The nanobody covers a largely nonpolar patch on its target, an ester cyclase. Loops rich in proline, glycine and leucine lie beside a short stretch of helix, presenting both greasy side chains and exposed backbone.

Target sequence: MSTETSRRLVARFYDEVLNGRHLEVIDEIAAPDYLENDPLPGQGDGREGLHDRVSALVSALEPHFTVEDVIAEGDRIVVRWRHRGTHVGTFLGVPATGKAFDIAGIDIYRVAGDRLAEHWHVVDQLAMLAQLGLLPAPEGAAP

Starting nanobody: EVQLVESGGGVVQPGGSLRLSCVASRITFKNNAMAWYRQTPGNQRDWLATILPFGLMAYADSVKGRFTVSRDNAKNTVYLQMNSLRPEDTALYYCRDLKRKYWGQGTLVTVSS

In silico complex, binder last:
Amino acid sequence: MSTETSRRLVARFYDEVLNGRHLEVIDEIAAPDYLENDPLPGQGDGREGLHDRVSALVSALEPHFTVEDVIAEGDRIVVRWRHRGTHVGTFLGVPATGKAFDIAGIDIYRVAGDRLAEHWHVVDQLAMLAQLGLLPAPEGAAP
Amino acid sequence: EVQLVESGGGVVQPGGSLRLSCVASRITFKNNAMAWYRQTPGNQRDWLATILPFGLMAYADSVKGRFTVSRDNAKNTVYLQMNSLRPEDTALYYCRDLKRKYWGQGTLVTVSS
């Protein structure tokens, strides 16, 4: 597996699928048995689950991802990104707040057969919930 | 298949408290977001609270300060502590594993004088 092929697959996912909303590209770049280790609520198995994940993100968050760093070694790719959006639909069971967010995260992929085959992530969920006004008020924080 | 069993509902006077439990079977839910909803007849289910895998919590404005969600991952259980209950809190209460989109049968809470 070439690192050039891996980096191209990841660029297509962020630029074409996530930012460009071309969800059909998922069928070209993800393995049918795509394995998600950090699913969003309601995400099903396989490549179909990845379709569901992306559709949920697009409809609820109006996402824009900025890729800040890509590290490729062997069959692994690590992507460090910023995710900007607006909470305009139900996400994590939470109705839209209308608030904007800008959070950091890391995606890790395994590549097999020229396709994204497996995924892990770490996302700054505390920052997101804080920016959306969803955290419980700290003691004494209310005006 | 996932089964979620809510319990702890009952009849309580206004101002009272109840603690609801939701036990998951056939899965380990420690990595899942769990949520509580309620429903009155003829209406859609209303979101109340979500608890994320690491214990971060979000609440609807209607219940902030009165309800607290928590989880015990060792027991595959999520809880909803309900304080300062009002007649408008009367509803069928459901928990949900947000990963799998399943609903249980619910547990009835009645707040009446």

All structures and outcomes here come from computation, with nothing measured in the laboratory. Residues are numbered sequentially along each chain, without an antibody numbering scheme. Each mutant is compared with the parent sequence, meaning the best design up to that point. The starting nanobody has no reliably predicted position on the target.

## Mutant 1: L56P

With L56P in place in CDR2, predicted binding falls, so Leu56 stays. Proline shortens the hydrophobic side chain and restricts the backbone. Either could matter, but neither version is placed reliably enough to tell.

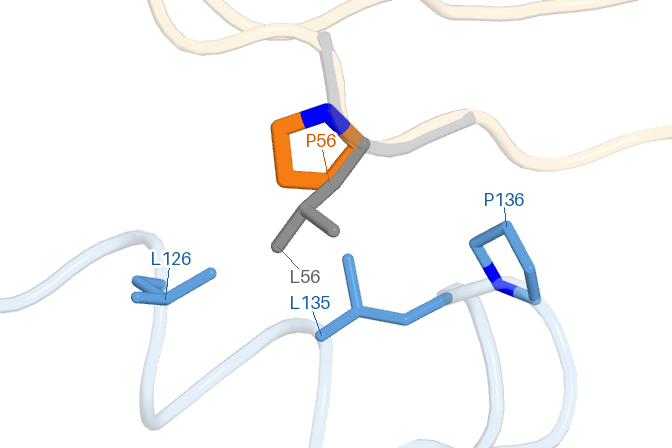
L56P with the old binder overlaid on the new pose, showing the old side chain in gray, the new in orange, and target Leu126, Leu135 and Pro136 in blue. Throughout, dashed lines are the polar contacts of just the one model drawn; a bond that most other predictions lack is treated as absent in the text.

## Mutant 2: A58N

Under A58N, the interface is expected to weaken, and the mutation is dropped. A methyl group in CDR2 becomes a larger, polar amide, though without a dependable pose no contact explains the loss.

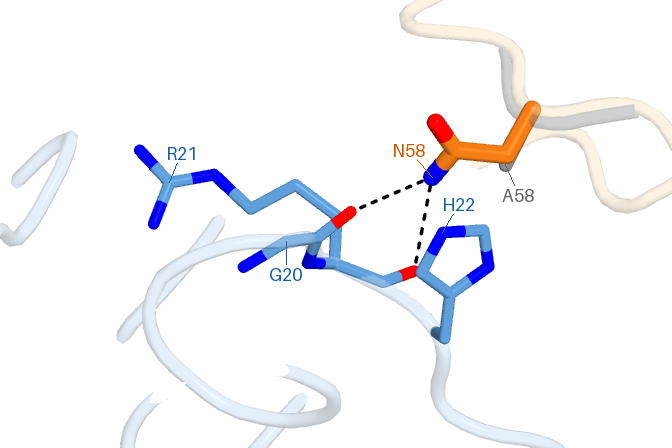
A58N with the binders overlaid, beside target Gly20, Arg21 and His22.

## Mutant 3: T50F

Here T50F lowers computed binding, so CDR2 keeps Thr50. Phenylalanine removes a hydroxyl and adds a bulky ring. The docking of both versions is uncertain, leaving the cause open.

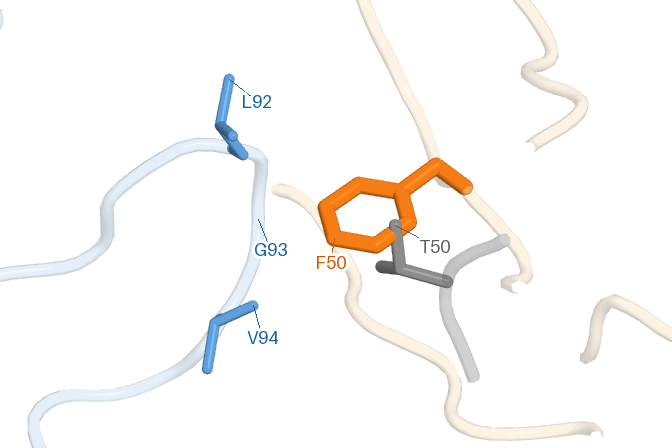
T50F with target Leu92, Gly93 and Val94.

## Mutant 4: K99R

According to the prediction, the K99R mutant binds worse than the parent sequence and is set aside. Arginine keeps this CDR3 side chain long and positive while enlarging its tip. There are no trustworthy contacts to compare.

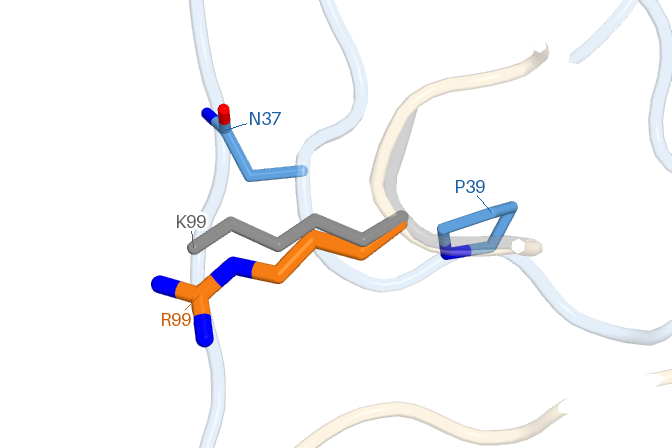
K99R with the binders overlaid, beside target Asn37 and Pro39.

## Mutant 5: L52A

L52A leaves the nanobody a weaker predicted binder, so Leu52 remains. Trimming this CDR2 leucine may sacrifice useful hydrophobic surface, although neither version settles into a pose that could show it.

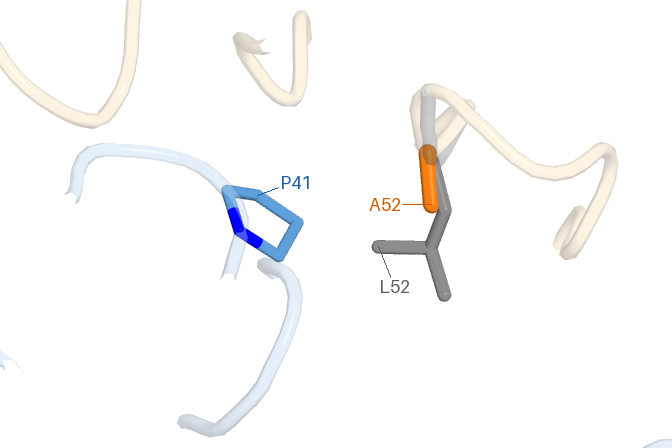
L52A with the binders overlaid, beside target Pro41.

## Mutant 6: A33P

With A33P in CDR1, modelled binding falls, and the starting design remains the parent sequence. Proline removes a backbone hydrogen-bond donor and might distort the loop, but the complex is too uncertain to confirm this.

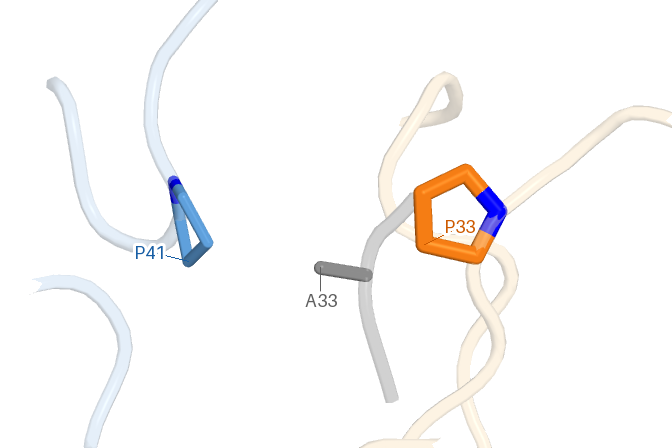
A33P with target Pro41.

## Mutant 7: K99N

Under K99N, the interface is predicted to become stronger. The nanobody had no dependable placement with Lys99 in CDR3, and now it has one: Asn99 rests against target Pro41, and its backbone hydrogen-bonds to the backbone of target Gly42.

Because that bond does not use the side chain, the benefit may be indirect. Asparagine is short, uncharged and comfortable in turns, so it may let the loop approach more easily than lysine or arginine does. K99N is carried forward.

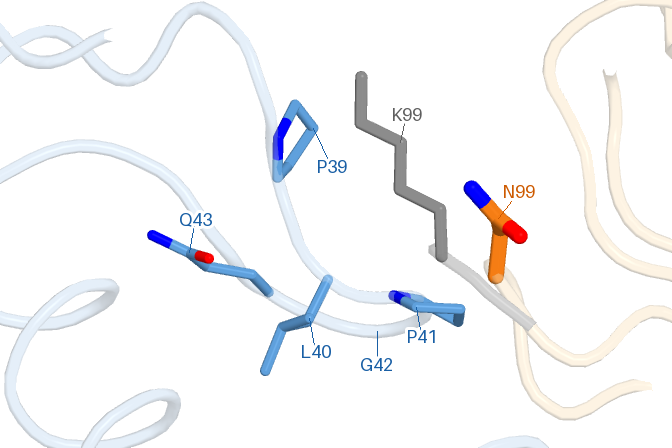
K99N with the target segment from Pro39 to Gln43.

## Mutant 8: L98I

Here L98I lowers predicted binding and is discarded. Leu98 in CDR3 lies against target Leu92 and Gly93, whereas Ile98 meets target Pro41 and Leu92 and loses Gly93. The two side chains are the same size, but isoleucine branches nearer the backbone, which probably suits the contour of this surface less well.

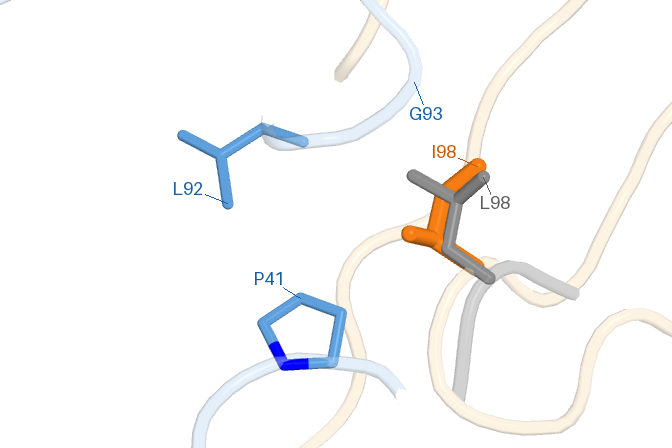
L98I with target Pro41, Leu92 and Gly93.

## Mutant 9: L52F

The L52F mutant is predicted to bind far worse than the parent sequence. Binder Leu52 makes a hydrophobic contact with target Leu92, and with phenylalanine the nanobody no longer docks reliably. The rigid ring is also nonpolar but may be too broad for the space. Leucine stays.

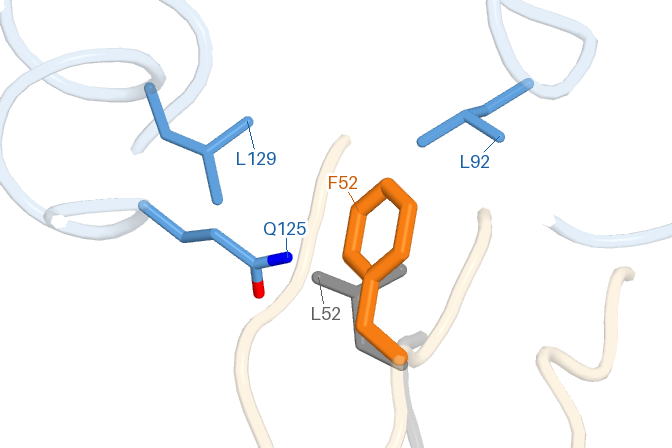
L52F with target Leu92, Gln125 and Leu129.

## Mutant 10: L52M

L52M makes the nanobody a much weaker binder in the model and is dropped. The contact with target Leu92 again gives way to an uncertain pose. Methionine is close to leucine in size but unbranched and more flexible. Together with the alanine and phenylalanine results, this suggests that leucine's particular shape matters.

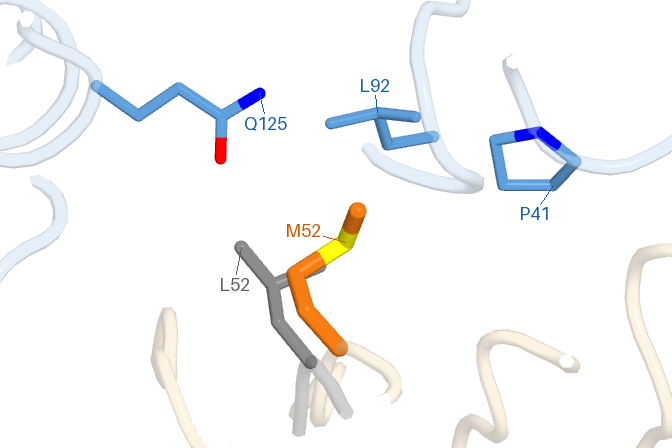
L52M with target Pro41, Leu92 and Gln125.

## Mutant 11: F54D

With F54D in place, predicted binding rises. Neither Phe54 nor Asp54 in CDR2 touches the target consistently, so contacts do not explain the gain. Aspartate may simply suit a solvent-facing turn better than an aromatic ring does. F54D joins K99N in the parent sequence.

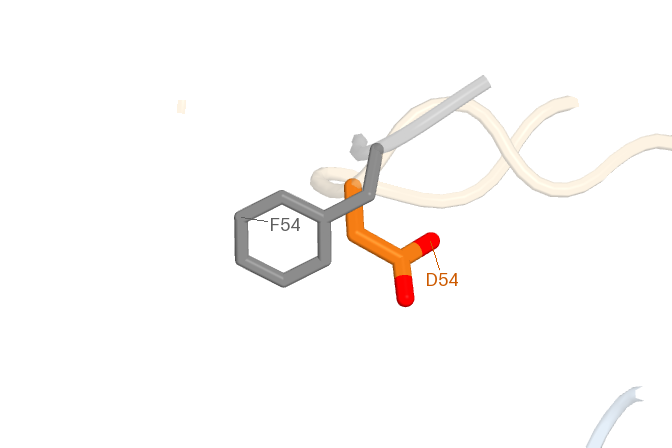
F54D, with no target residue near enough to draw.

## Mutant 12: T50D

Under T50D, the computed interface becomes far weaker. Binder Thr50 sits against target Leu92 and hydrogen-bonds to its backbone, while the aspartate mutant has no clear placement. A carboxylate cannot donate a hydrogen bond as a hydroxyl can, and is costly to bury beside leucine. Phenylalanine also lacked the hydroxyl, so a small, neutral hydrogen-bonding group seems preferred. Thr50 is kept.

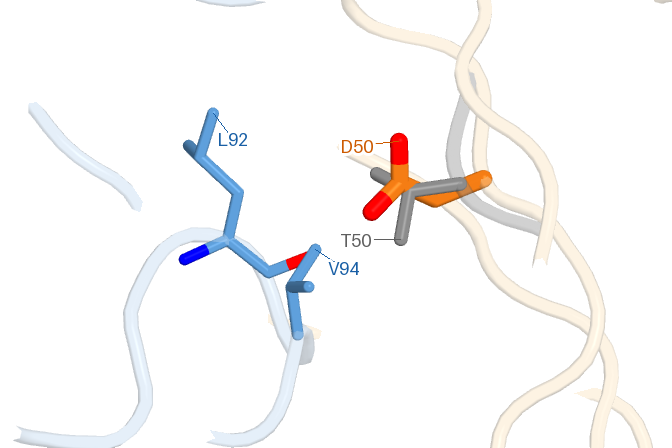
T50D with the binders overlaid, beside target Leu92 and Val94.

## Mutant 13: L52R

Here L52R sharply lowers expected binding and is rejected. The parent sequence pairs its Leu52 with target Leu92, but the mutant cannot be positioned with confidence. Arginine gives up leucine's compact shape and brings a charge to a nonpolar contact, both plausible reasons for the loss.

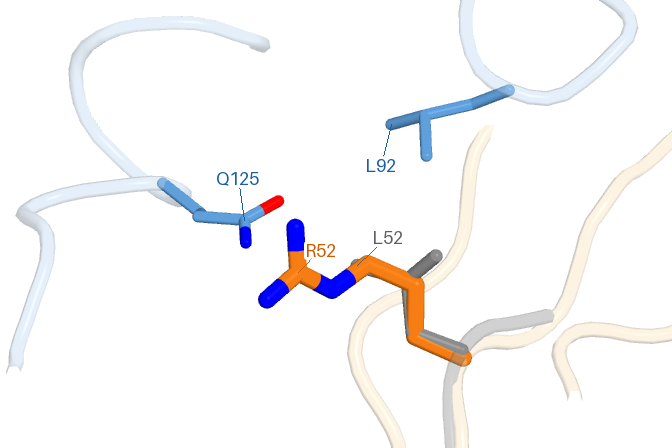
L52R with the binders overlaid, beside target Leu92 and Gln125.

## Mutant 14: A58W

According to the prediction, the A58W mutant binds far worse than the parent sequence. Binder Ala58 tucks against target Leu129 and Leu134, and with tryptophan the defined pose is lost. Hydrophobic neighbours do not guarantee room for a large ring. Since asparagine also fared worse, space is probably tight here, and Ala58 remains.

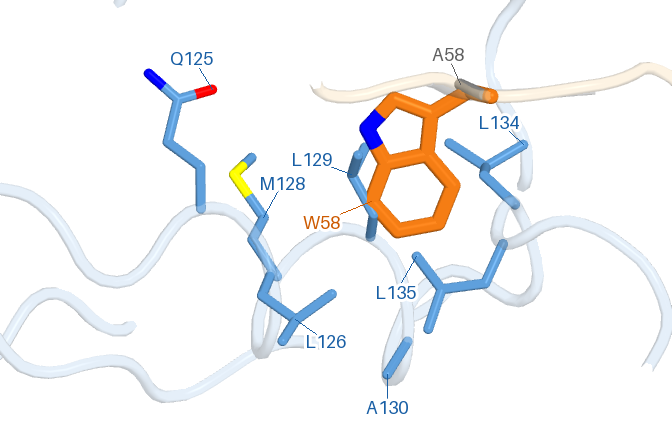
A58W with the binders overlaid, among target residues including Leu126, Leu129 and Leu134.

## Mutant 15: K101N

K101N leaves the nanobody a stronger predicted binder. This CDR3 position makes no lasting target contact as either lysine or asparagine, so the cause is unclear. Removing the positive charge could alter the loop's shape or its longer-range electrostatics. The mutation is carried forward with F54D and K99N.

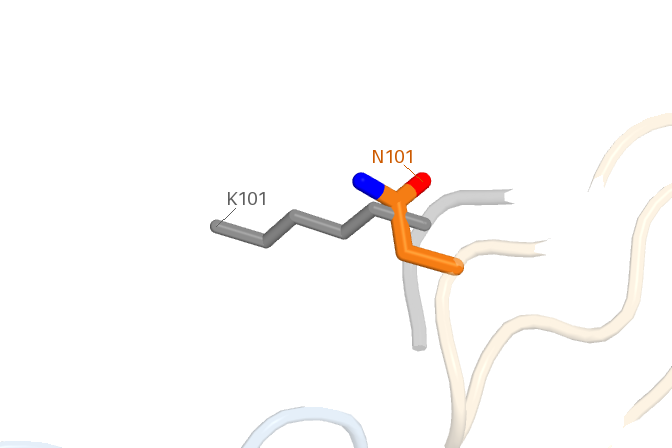
K101N, with no target residue near enough to draw.

## Mutant 16: N99V

With N99V in place, modelled binding falls steeply. Binder Asn99 touches target Pro41 and shares a backbone hydrogen bond with target Gly42, whereas the valine mutant has no reliable pose. Valine is also short and uncharged, so shedding lysine's length and charge appears insufficient. Its branching may disfavor a loop conformation that asparagine allows. Asn99 stays.

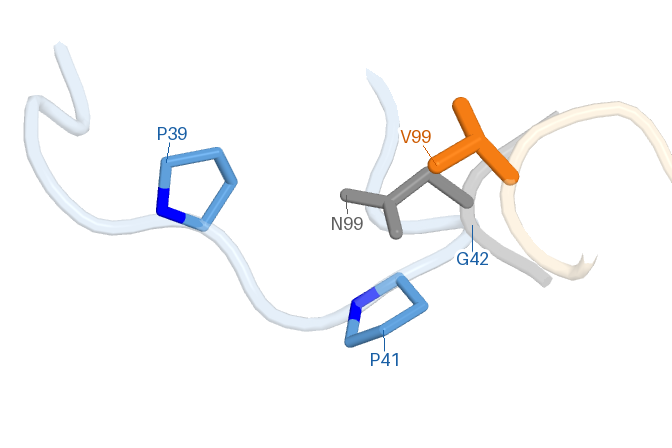
N99V with target Pro39, Pro41 and Gly42.

## The resulting design

The best design carries F54D, K99N and K101N. It is predicted to bind far better than the starting nanobody, with moderate confidence in the modelled interface.

Final sequence: EVQLVESGGGVVQPGGSLRLSCVASRITFKNNAMAWYRQTPGNQRDWLATILPDGLMAYADSVKGRFTVSRDNAKNTVYLQMNSLRPEDTALYYCRDLNRNYWGQGTLVTVSS

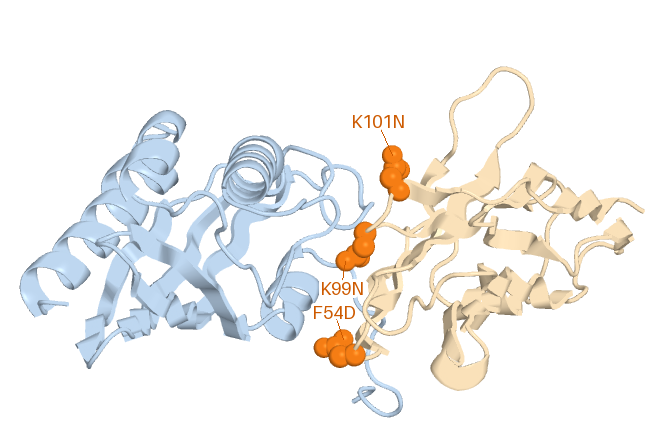
The final complex, with the target in pale blue, the binder in pale orange, and the F54D, K99N and K101N side chains as orange spheres.

For this target, the predictions favor closely fitted nonpolar contacts combined with hydrogen bonds to exposed backbone. In CDR3, Leu98 covers target Pro41, Leu92 and Gly93, while Asn99 meets target Pro41 and Gly42. In CDR2, the preferred residues are a hydrogen-bonding Thr50 and an aliphatic Leu52 at target Leu92, a small Ala58 against target Leu129, and a hydrophobic Leu56 along the target helix at Gln125, Leu126 and Leu129.

Other binder residues contribute in the model but were never varied. Framework Trp47 lies over target Gly93, Val94, Pro95 and Leu134, and framework Tyr37 and Lys64 hydrogen-bond to the target backbone at Gly93 and Gly133, respectively. Tyr59 of CDR2 pairs backbone to backbone with target Leu134 and rests on target Pro136.

Away from direct contact, the predictions favor aspartate at binder position 54 and asparagine at 101. They disfavor proline at 33 or 56, a ring or negative charge at 50, added bulk at 58, reshaping the leucines at 52 and 98, and a long basic side chain or valine at 99.